# Side-chain swaps in a minibinder against a *Nocardioides* enzyme

The target is a mycothiol-dependent enzyme of the maleylpyruvate isomerase family, from *Nocardioides*.

Target sequence: MSNVLPPLALLDDLQHCDERLLRTVDTLSDDDLRADSLLPGWSRAHVLAHIALNGEGLAGVLEGLAADRDEPMYRSDEARDADIEALSASPGPALRERLDSAATRFREAAASAPDHGWERVVLRTPGRRAFPAHTVVERRHREVEIHHADLDAGYSPDDWPADFLERTFREVLQDRRDGPPVQLRTPEDEAVIGDGRGPTVTGSRADVTWWLLGRGTGTGLTCDTDLPALGAWR

Starting binder sequence: SQSFYDSLSPRDKRGFRQLVALLRMMEEPDGDDPRAERQAKATGEPLSGPSPSKRAEIMEAFLDSLEEFLRRVFGPEAAALVRA

Predicted complex (target, then binder):
């Protein structure tokens, strides 16, 4: 675990993603914010509240790293859930401000983080669900882009930057390598899940990646059988 | 024990906590994506722990961390036993 460094070069890309999300938010009325997102039982306001609180939590982890403290993202899962519910009830301008403030805080924390300690395992909650600190920038980038698409507000995986799509496709393939056997075909790719002794799923890289993330019903995909069930991602 | 932990330097306390966190990661779901959590709540079924390949990656990180902890606290002969 020595000499591991985060991909801080992604911070410019992340800033663009943050700005794009705010532009989408600017198109949504308060009524739009109360409508359903693509996440079961969550409105768009819930999704935005999660993006903001995730940004604050990850910023706190990085600020703790700089202060030589083991700061968890959240006090507890129950507190996280309660904070999301409470923030989601806010009017649109307050949600937007919280979202922008969280995004700015995270990018500043990452840019100011020390050149050491990135191999440390950091906590989602005290004593639970740890991950290496060097993954924090990539995790934040995924949180912003994936949940931007979860809003169901005109932004979709087809809108993801090509570099982000490629990285996400490779990451989710790695996460699912022990999964039910599938062969995957996109114009750019030939890949497998499991031992590859299963049906062939064909589609664009964006549509395949969305499905691999546990999202959607397979729109844009073809399969020689019914689409297999993959289970939840993460 | 708590008394052993209390005797460690601040740096070595962090190393010990890293070991405990890595053991927990091998047993607990990754938990990064609220979609999985929302689906688990809707069905009443618990989230799955990490896959066998992910557990193997976490185990490698644990063994690396254990080796470094033992080297710092007990010396190089102890560290050499980790992968013997």
């Amino acid at each position: 675990m020595s000499n591991v460094l985060p991909p801080l070069a992604l911070l410019d890309d992340l800033q663009h993603c943050d700005e794009r999300l705010l532009r989408t938010v600017d198109t949504l009325s308060d009524d739009d914010l109360r409508a359903d997102s693509l996440l079961p039982g969550w409105s768009r306001a819930h999704v935005l509240a999660h993006i903001a609180l995730n940004g604050e939590g990850l910023a706190g982890v990085l600020e703790g790293l700089a202060a030589d403290r083991d700061e968890p993202m959240y006090r507890s899962d129950e507190a996280r859930d309660a904070d999301i519910e409470a923030l989601s009830a806010s009017p649109g301008p307050a949600l937007r401000e919280r979202l922008d403030s969280a995004a700015t805080r995270f990018r500043e924390a990452a840019a100011s983080a020390p050149d050491h300690g990135w191999e440390r395992v950091v906590l989602r909650t005290p004593g639970r669900r740890a991950f290496p600190a060097h993954t924090v920038v990539e995790r934040r980038h995924r949180e912003v882009e994936i949940h931007h698409a979860d809003l169901d507000a005109g932004y979709s995986p087809d809108d993801w930057p090509a570099d982000f799509l490629e990285r996400t496709f490779r990451e989710v393939l790695q996460d699912r390598r022990d999964g039910p056997p599938v062969q995957l075909r996109t114009p750019e790719d030939e890949a497998v899940i499991g031992d590859g002794r299963g049906p062939t799923v064909t589609g664009s890289r964006a549509d395949v990646t969305w499905w691999l993330l546990g999202r959607g019903t397979g729109t844009g995909l073809t399969c020689d059988t019914d689409l297999p069930a993959l289970g939840a991602w993460r | 024990s708590q008394s052993f932990y209390d005797s460690l330097s601040p740096r070595d306390k962090r190393g010990f906590r890293q070991l405990v966190a890595l053991l927990r990661m091998m047993e607990e779901p990754d938990g990064d994506d609220p979609r999985a959590e929302r689906q688990a709540k809707a069905t009443g079924e618990p989230l799955s722990g990490p896959s066998p390949s992910k557990r193997a990656e976490i185990m490698e990180a644990f063994l690396d961390s254990l080796e470094e902890f033992l080297r710092r606290v007990f010396g190089p002969e102890a560290a050499a036993l980790v992968r013997a």

Nothing here has been measured in the laboratory: all structures and effects on binding are computed predictions.

## Binder helices 4 and 3

Trial 1 puts glutamate in place of Pro52, a helix 4 residue of the binder that rests against the target's Asp178. This variant is predicted to bind the target better, and it becomes the current lead. Glu52 itself only grazes Asp178. Elsewhere, binder Met25 meets target Pro132, and binder Pro29 and Asp30 gain backbone hydrogen bonds to target Arg129 and Arg139, respectively, while binder Asp32 loses salt bridges and Glu57 a hydrogen bond. The contacts at position 52 do not explain the gain.

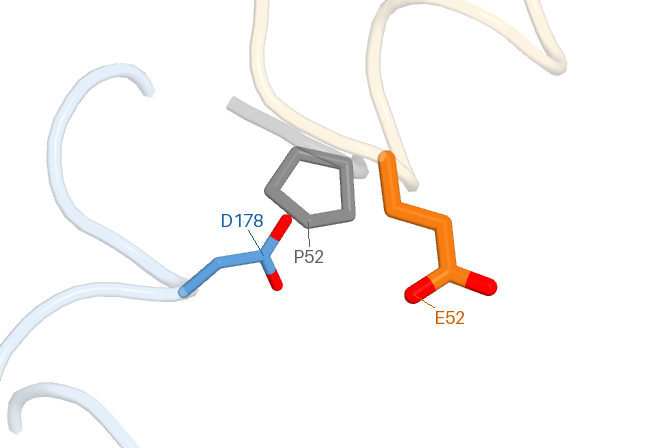
Glutamate in place of Pro52 near target Asp178, with the old side chain gray, the new one orange and the target blue. Only one of the repeated predictions is pictured each time, with dashes for its possible hydrogen bonds; a bond that most other predictions lack is treated as absent in the text.

Trial 2 puts methionine in place of Arg38 in binder helix 3. The arginine lies against target Pro40, Gly41 and Trp42 and hydrogen-bonds to the Pro40 backbone. Predicted binding after the swap is improved, and Met38 joins Glu52 in the current lead. Methionine settles against target Leu39 and Trp42. These nonpolar side chains probably suit an uncharged, hydrophobic partner well enough to outweigh the lost hydrogen bond.

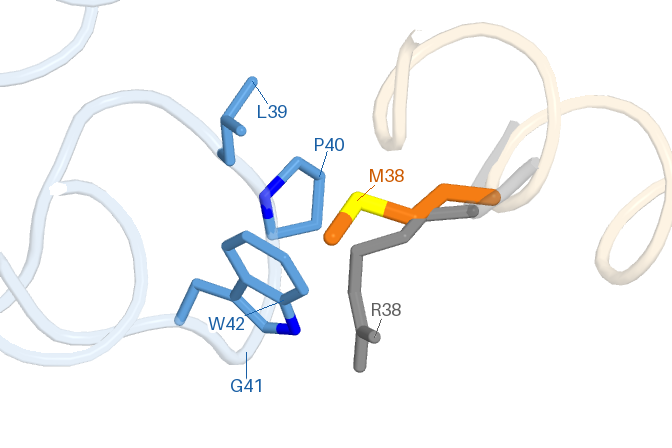
Methionine in place of Arg38, with target Leu39, Pro40, Gly41 and Trp42.

## The loop joining helices 2 and 3, and its flanks

Trial 3 tests glutamine in place of Pro29, a binder loop residue that touches target Arg129 and makes a backbone hydrogen bond to it. For this variant, binding is expected to deteriorate sharply, so proline stays. Gln29 contacts target Arg234 instead. Binder Glu28 also loses its salt bridge with target Arg128, and binder Gly31 its backbone hydrogen bond to target Arg124. Proline's restricted backbone may hold the loop in a shape that serves its neighbors.

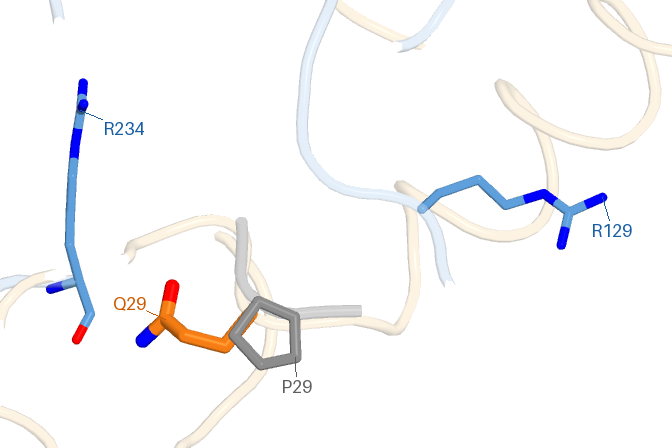
Glutamine in place of Pro29, with target Arg129 and Arg234.

Trial 4 puts histidine in place of Arg14, which reaches from binder helix 2 to form a salt bridge with target Asp68. The variant is predicted to bind about as well as the current lead, which keeps its arginine. His14 touches and hydrogen-bonds to target Arg120, and binder Ser53 gains a hydrogen bond to target Arg177. The new polar contacts plausibly offset the lost ion pair.

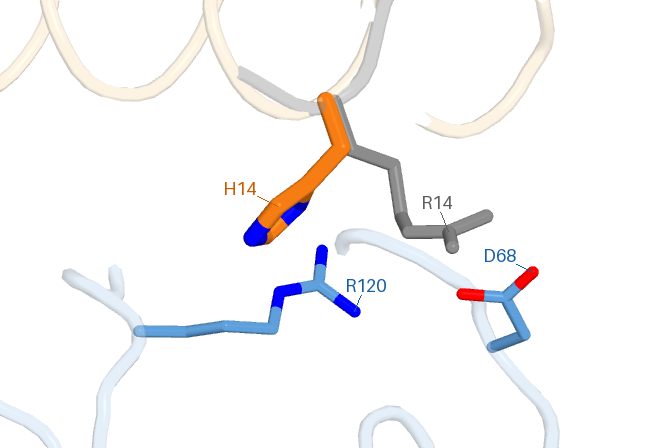
Histidine in place of Arg14, with target Asp68 and Arg120.

Trial 5 introduces tryptophan in place of Asp33, a binder loop residue that pairs with the charge of target Arg215 and leans on target Trp233. Computed binding after this swap is greatly reduced, and the swap is dropped. The variant cannot be placed reliably on the target, so its contacts are unknown. Loss of the salt bridge is a likely cause, perhaps compounded by the bulk of the indole ring.

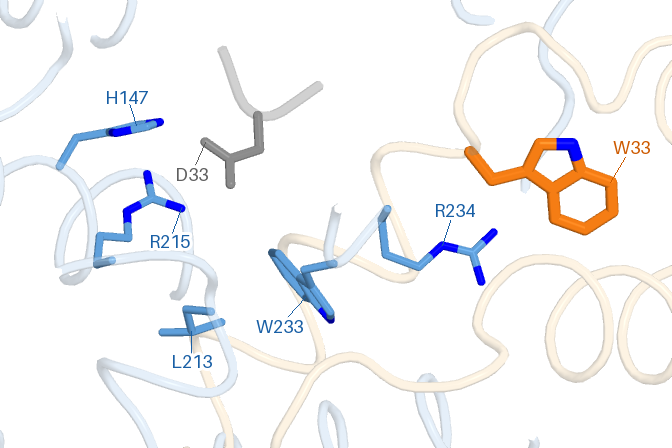
Tryptophan in place of Asp33, laid onto the earlier design's pose, with target His147, Leu213, Arg215, Trp233 and Arg234.

Trial 6 returns to binder helix 3 with leucine in place of Met38, which sits against target Leu39 and Trp42. Modelled binding persists essentially unchanged, and methionine remains in the current lead. Leucine touches the same residues, although binder Ala21 loses contact with target Val121 and binder Asp30 loses its backbone hydrogen bond to target Arg139. The patch appears to need hydrophobic character more than one exact shape.

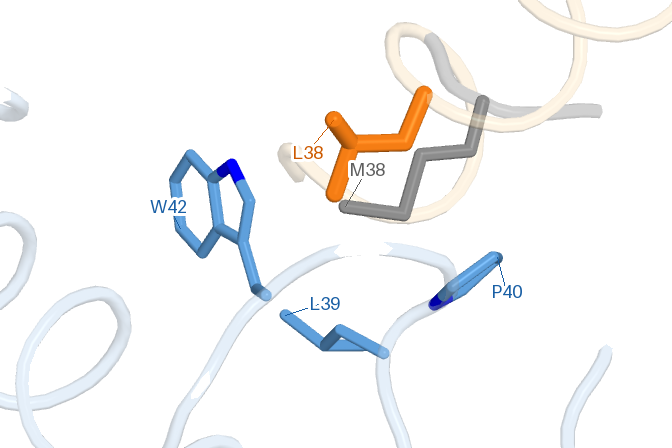
Leucine in place of Met38, with target Leu39, Pro40 and Trp42.

Trial 7 puts tryptophan in place of Asp30. This binder loop aspartate touches target Phe131 and holds target Arg139 through both a salt bridge and a backbone hydrogen bond. The variant is predicted to bind far worse and is set aside. Trp30 lies against Arg139 without those polar interactions. Binder Pro29 no longer rests on target Arg129, and binder Gly31 loses its backbone hydrogen bond to target Arg124. The aspartate probably both matches the local positive charge and helps seat the loop.

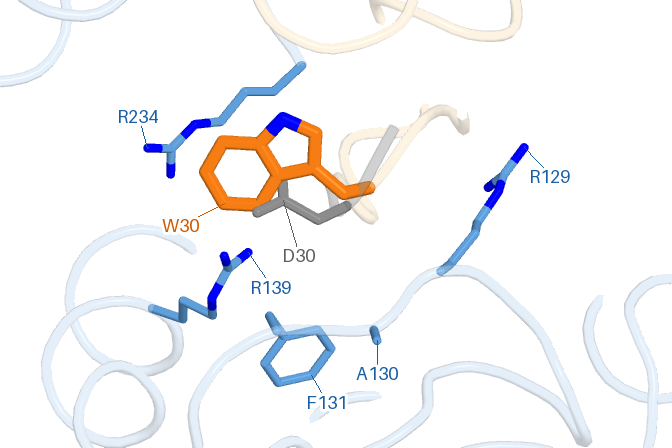
Tryptophan in place of Asp30, with target Arg129, Ala130, Phe131, Arg139 and Arg234.

## The loops around helix 3 and the start of helix 4

Trial 8 tests leucine in place of Ser48, which lies in the binder loop before helix 4 and has no lasting contact with the target. For this variant, binding is expected to improve, and Leu48 enters the current lead alongside Met38 and Glu52. Leucine nestles among target Asp175, Arg176, Trp233 and Arg234, and its backbone hydrogen-bonds to that of Trp233. Binder Ala36, Met38 and Ser51 also gain contacts with target Trp233, Pro40 and Arg177, respectively. Leucine likely gives this loop an anchor by covering the tryptophan and the nonpolar portions of the charged residues.

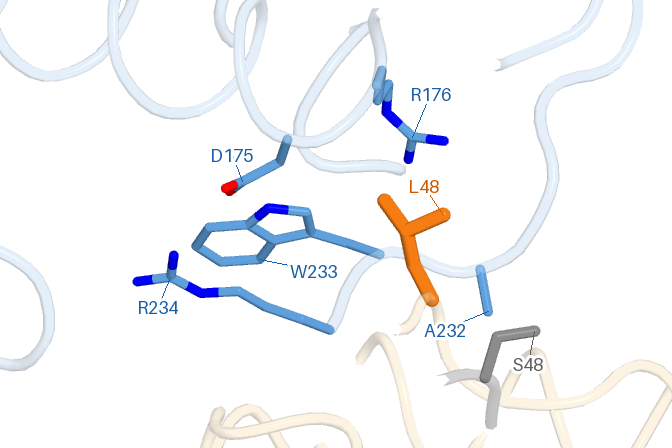
Leucine in place of Ser48, with target Asp175, Arg176, Ala232, Trp233 and Arg234.

Trial 9 puts glycine in place of Asp30. In the current lead, this binder aspartate forms salt bridges with target Arg139 and Arg234 and keeps its backbone hydrogen bond to Arg139. Predicted binding after the swap is much weaker, so aspartate is retained. No dependable bound arrangement emerges. Since glycine and tryptophan both fare poorly, the missing carboxylate is the simplest shared explanation, though glycine may also loosen the loop.

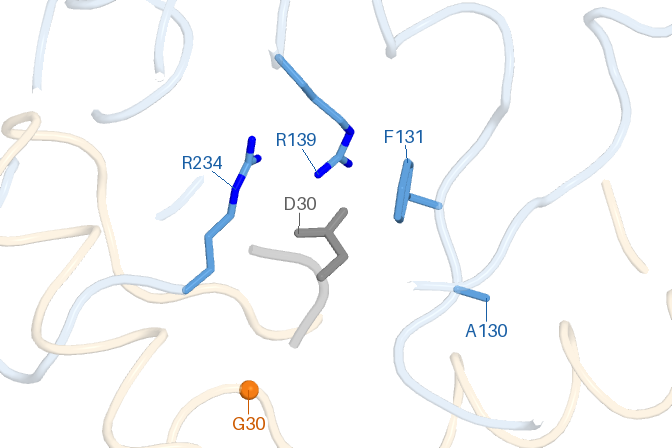
Glycine in place of Asp30, laid onto the earlier design's pose, with target Ala130, Phe131, Arg139 and Arg234.

Trial 10 introduces glutamate in place of Gly31, a binder loop residue whose backbone hydrogen-bonds to target Arg124 and Arg129. This variant is computed to bind far worse and is not carried forward. Glu31 keeps the bond to Arg124 and forms salt bridges with target Arg139, Arg142 and Arg234, but it also approaches the like charge of target Glu143. Binder Pro29 and Asp32 lose backbone hydrogen bonds to target Arg129 and His50, respectively, and binder Asp33 leaves target Trp233. Making room for the side chain seems to cost the loop more than the added salt bridges return.

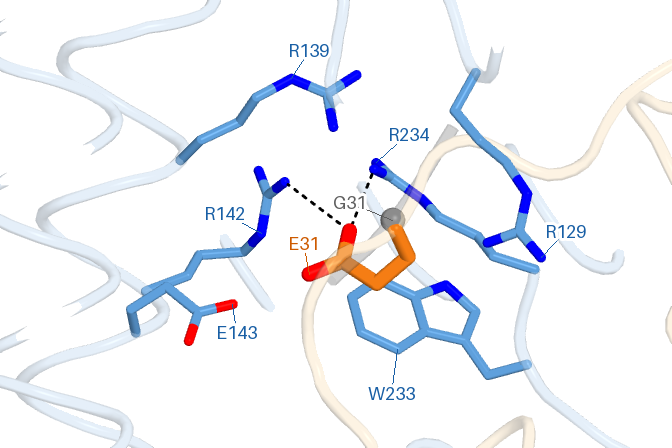
Glutamate in place of Gly31, with target Arg129, Arg139, Arg142, Glu143, Trp233 and Arg234.

Trial 11 puts valine in place of Glu52 in binder helix 4. The glutamate now makes a backbone hydrogen bond to target Asp178, despite their like charges. Binding is expected to deteriorate markedly, and Glu52 stays. Valine finds no stable partner and the binder shifts on the target, losing the contact of its Leu22 with target Val121 and the hydrogen bond of its Pro29 to target Arg129. One possible reason is that β-branched valine suits the start of a helix less well than glutamate or proline does.

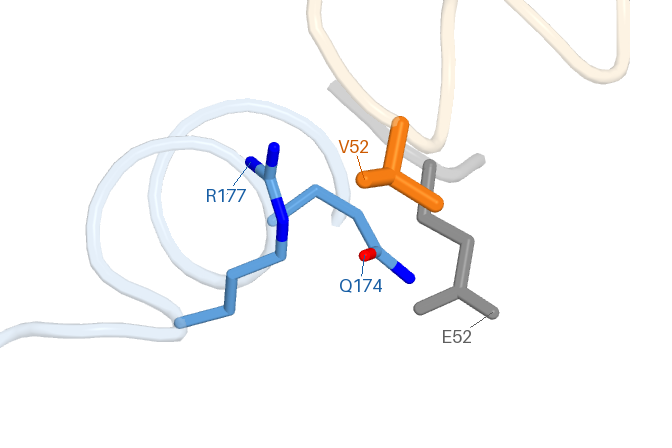
Valine in place of Glu52, with the old binder laid onto the new pose beside target Gln174 and Arg177.

Trial 12 tests phenylalanine in place of Asp33, the binder loop residue that still pairs with target Arg215 and touches target Trp233. Modelled binding after this swap is greatly reduced, leaving the current lead as it is. The variant's position on the target is too uncertain for contacts to be assigned. As with tryptophan, an aromatic ring apparently cannot stand in for a small acid beside Arg215.

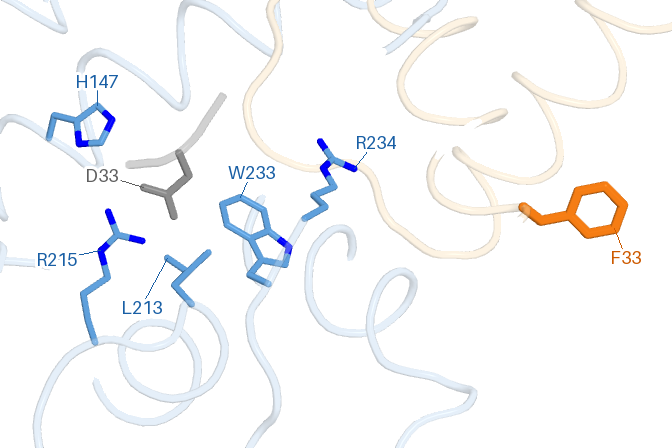
Phenylalanine in place of Asp33, laid onto the earlier design's pose, with target His147, Leu213, Arg215, Trp233 and Arg234.

Trial 13 puts tryptophan in place of Leu48. The binder's leucine contacts target Asp175, Arg176, Trp233 and Arg234 and shares a backbone hydrogen bond with Trp233. The variant is predicted to bind worse, so leucine is kept. Trp48 still touches Arg176 but otherwise lies against target Gly179 and Pro180, giving up the bond to Trp233. Binder Met38 also loses target Pro40, and binder Ser53 its hydrogen bond to target Gln174. The indole is probably too large for the space that leucine fills.

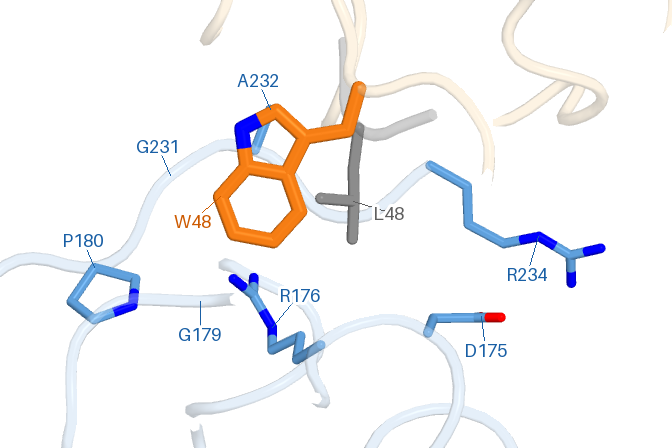
Tryptophan in place of Leu48, with target residues including Asp175, Arg176, Gly179, Pro180 and Arg234.

Trial 14 tries phenylalanine in place of Leu48, altering the same binder contact with target Asp175, Arg176, Trp233 and Arg234. For this variant, computed binding deteriorates severely, and leucine again stays. The prediction yields no trustworthy complex. The site seems to prefer a branched aliphatic side chain to a flat ring, but size alone cannot explain why phenylalanine fares worse than the larger tryptophan.

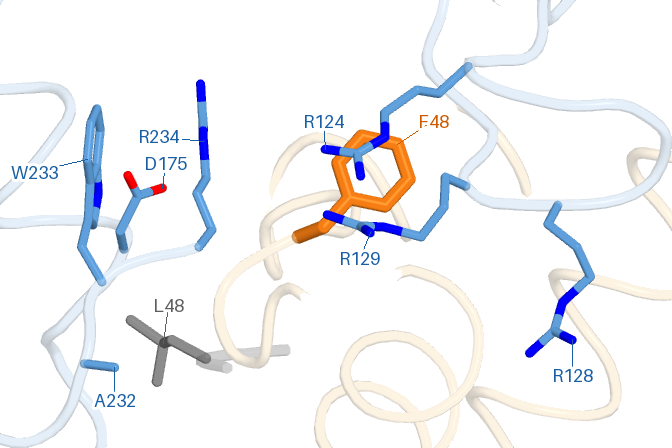
Phenylalanine in place of Leu48, laid onto the earlier design's pose, with target residues including Asp175, Ala232, Trp233 and Arg234.

## The entry into helix 3

Trial 15 puts glutamine in place of Pro34, which begins binder helix 3 and rests against target Trp42 and His50. Predicted binding after the swap is sharply reduced, and proline is retained. No well-defined binding mode is found. Proline likely offers these aromatic residues a compact nonpolar surface while fixing the turn into the helix, and a flexible polar side chain would do neither well.

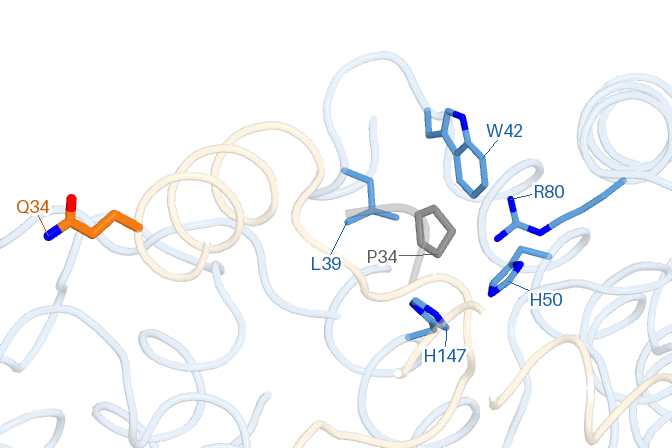
Glutamine in place of Pro34, laid onto the earlier design's pose, with target Leu39, Trp42, His50, Arg80 and His147.

Trial 16 introduces glycine in place of Asp33, the binder's partner for target Arg215 and Trp233. This variant is predicted to bind far worse, and the current lead stands. Its placement on the target is unresolved. Because removing the side chain is damaging, just as enlarging it is, crowding cannot be the whole explanation at this position. Glycine, phenylalanine and tryptophan all lack the negative charge, which points to the salt bridge with Arg215.

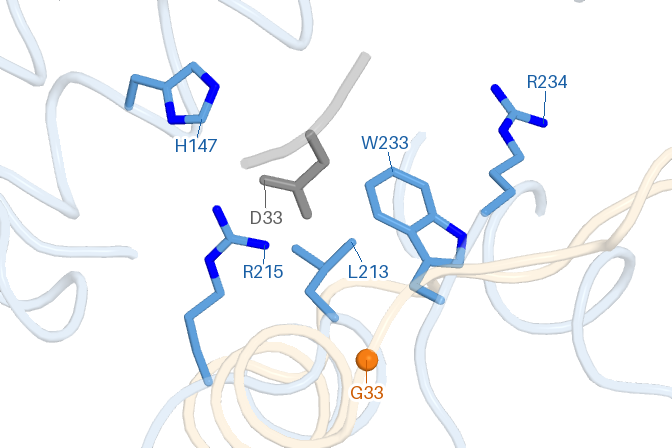
Glycine in place of Asp33, laid onto the earlier design's pose, with target His147, Leu213, Arg215, Trp233 and Arg234.

Trial 17 puts asparagine in place of Asp32. This binder loop aspartate forms salt bridges with target Arg80 and Arg124, hydrogen bonds to target Asn54 and Tyr74, and backbone hydrogen bonds to target His50 and Arg80. It also sits near the like charge of target Glu143. Binding is expected to deteriorate greatly, and the swap is not kept. There is no reliable structure to inspect. Asparagine nearly matches aspartate in size and can still form hydrogen bonds, so the charge is probably what matters, even with Glu143 close by.

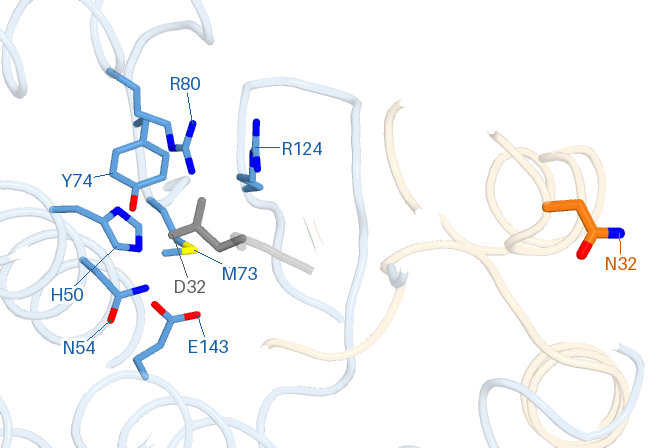
Asparagine in place of Asp32, laid onto the earlier design's pose, with target His50, Asn54, Met73, Tyr74, Arg80, Arg124 and Glu143.

## The whole interface

The best design overall is the variant from trial 8, with methionine in place of Arg38, leucine in place of Ser48 and glutamate in place of Pro52. It is predicted to bind far better than the starting design, and its interface is modelled with confidence.

Final binder sequence: SQSFYDSLSPRDKRGFRQLVALLRMMEEPDGDDPRAEMQAKATGEPLLGPSESKRAEIMEAFLDSLEEFLRRVFGPEAAALVRA

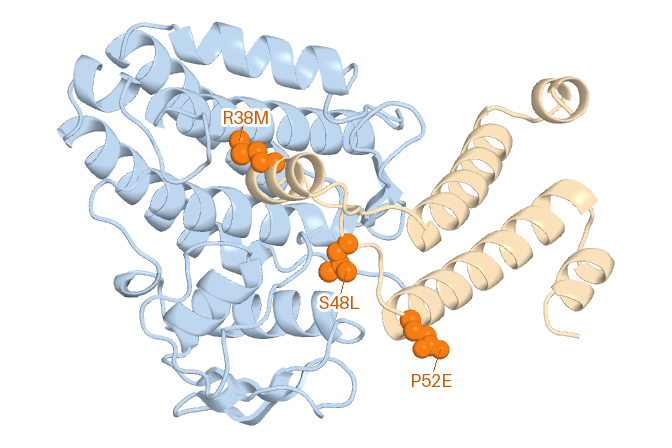
The final complex, with the target pale blue, the binder pale orange and the side chains that differ from the start as orange spheres.

The predictions favor a binder that sets a closely fitted acidic loop among the target's arginines. Binder Asp30 pairs with target Arg139 and Arg234, binder Asp32 with target Arg80 and Arg124, and binder Asp33 with target Arg215. The binder's Pro29, Gly31 and Pro34 appear to supply the shape that presents these charges.

Around that loop, the predictions favor moderately sized hydrophobic side chains: methionine or leucine at binder position 38 against target Leu39 and Trp42, and leucine at binder position 48 beside target Trp233. Glutamate is the preferred residue of those tried at binder position 52, while position 14 accepts arginine or histidine. The predictions weigh against neutralizing the loop aspartates, putting glutamine at 29 or 34, and placing an aromatic ring at 48 or valine at 52. They also disfavor glutamate at 31, where extra salt bridges come with the loss of neighboring backbone hydrogen bonds.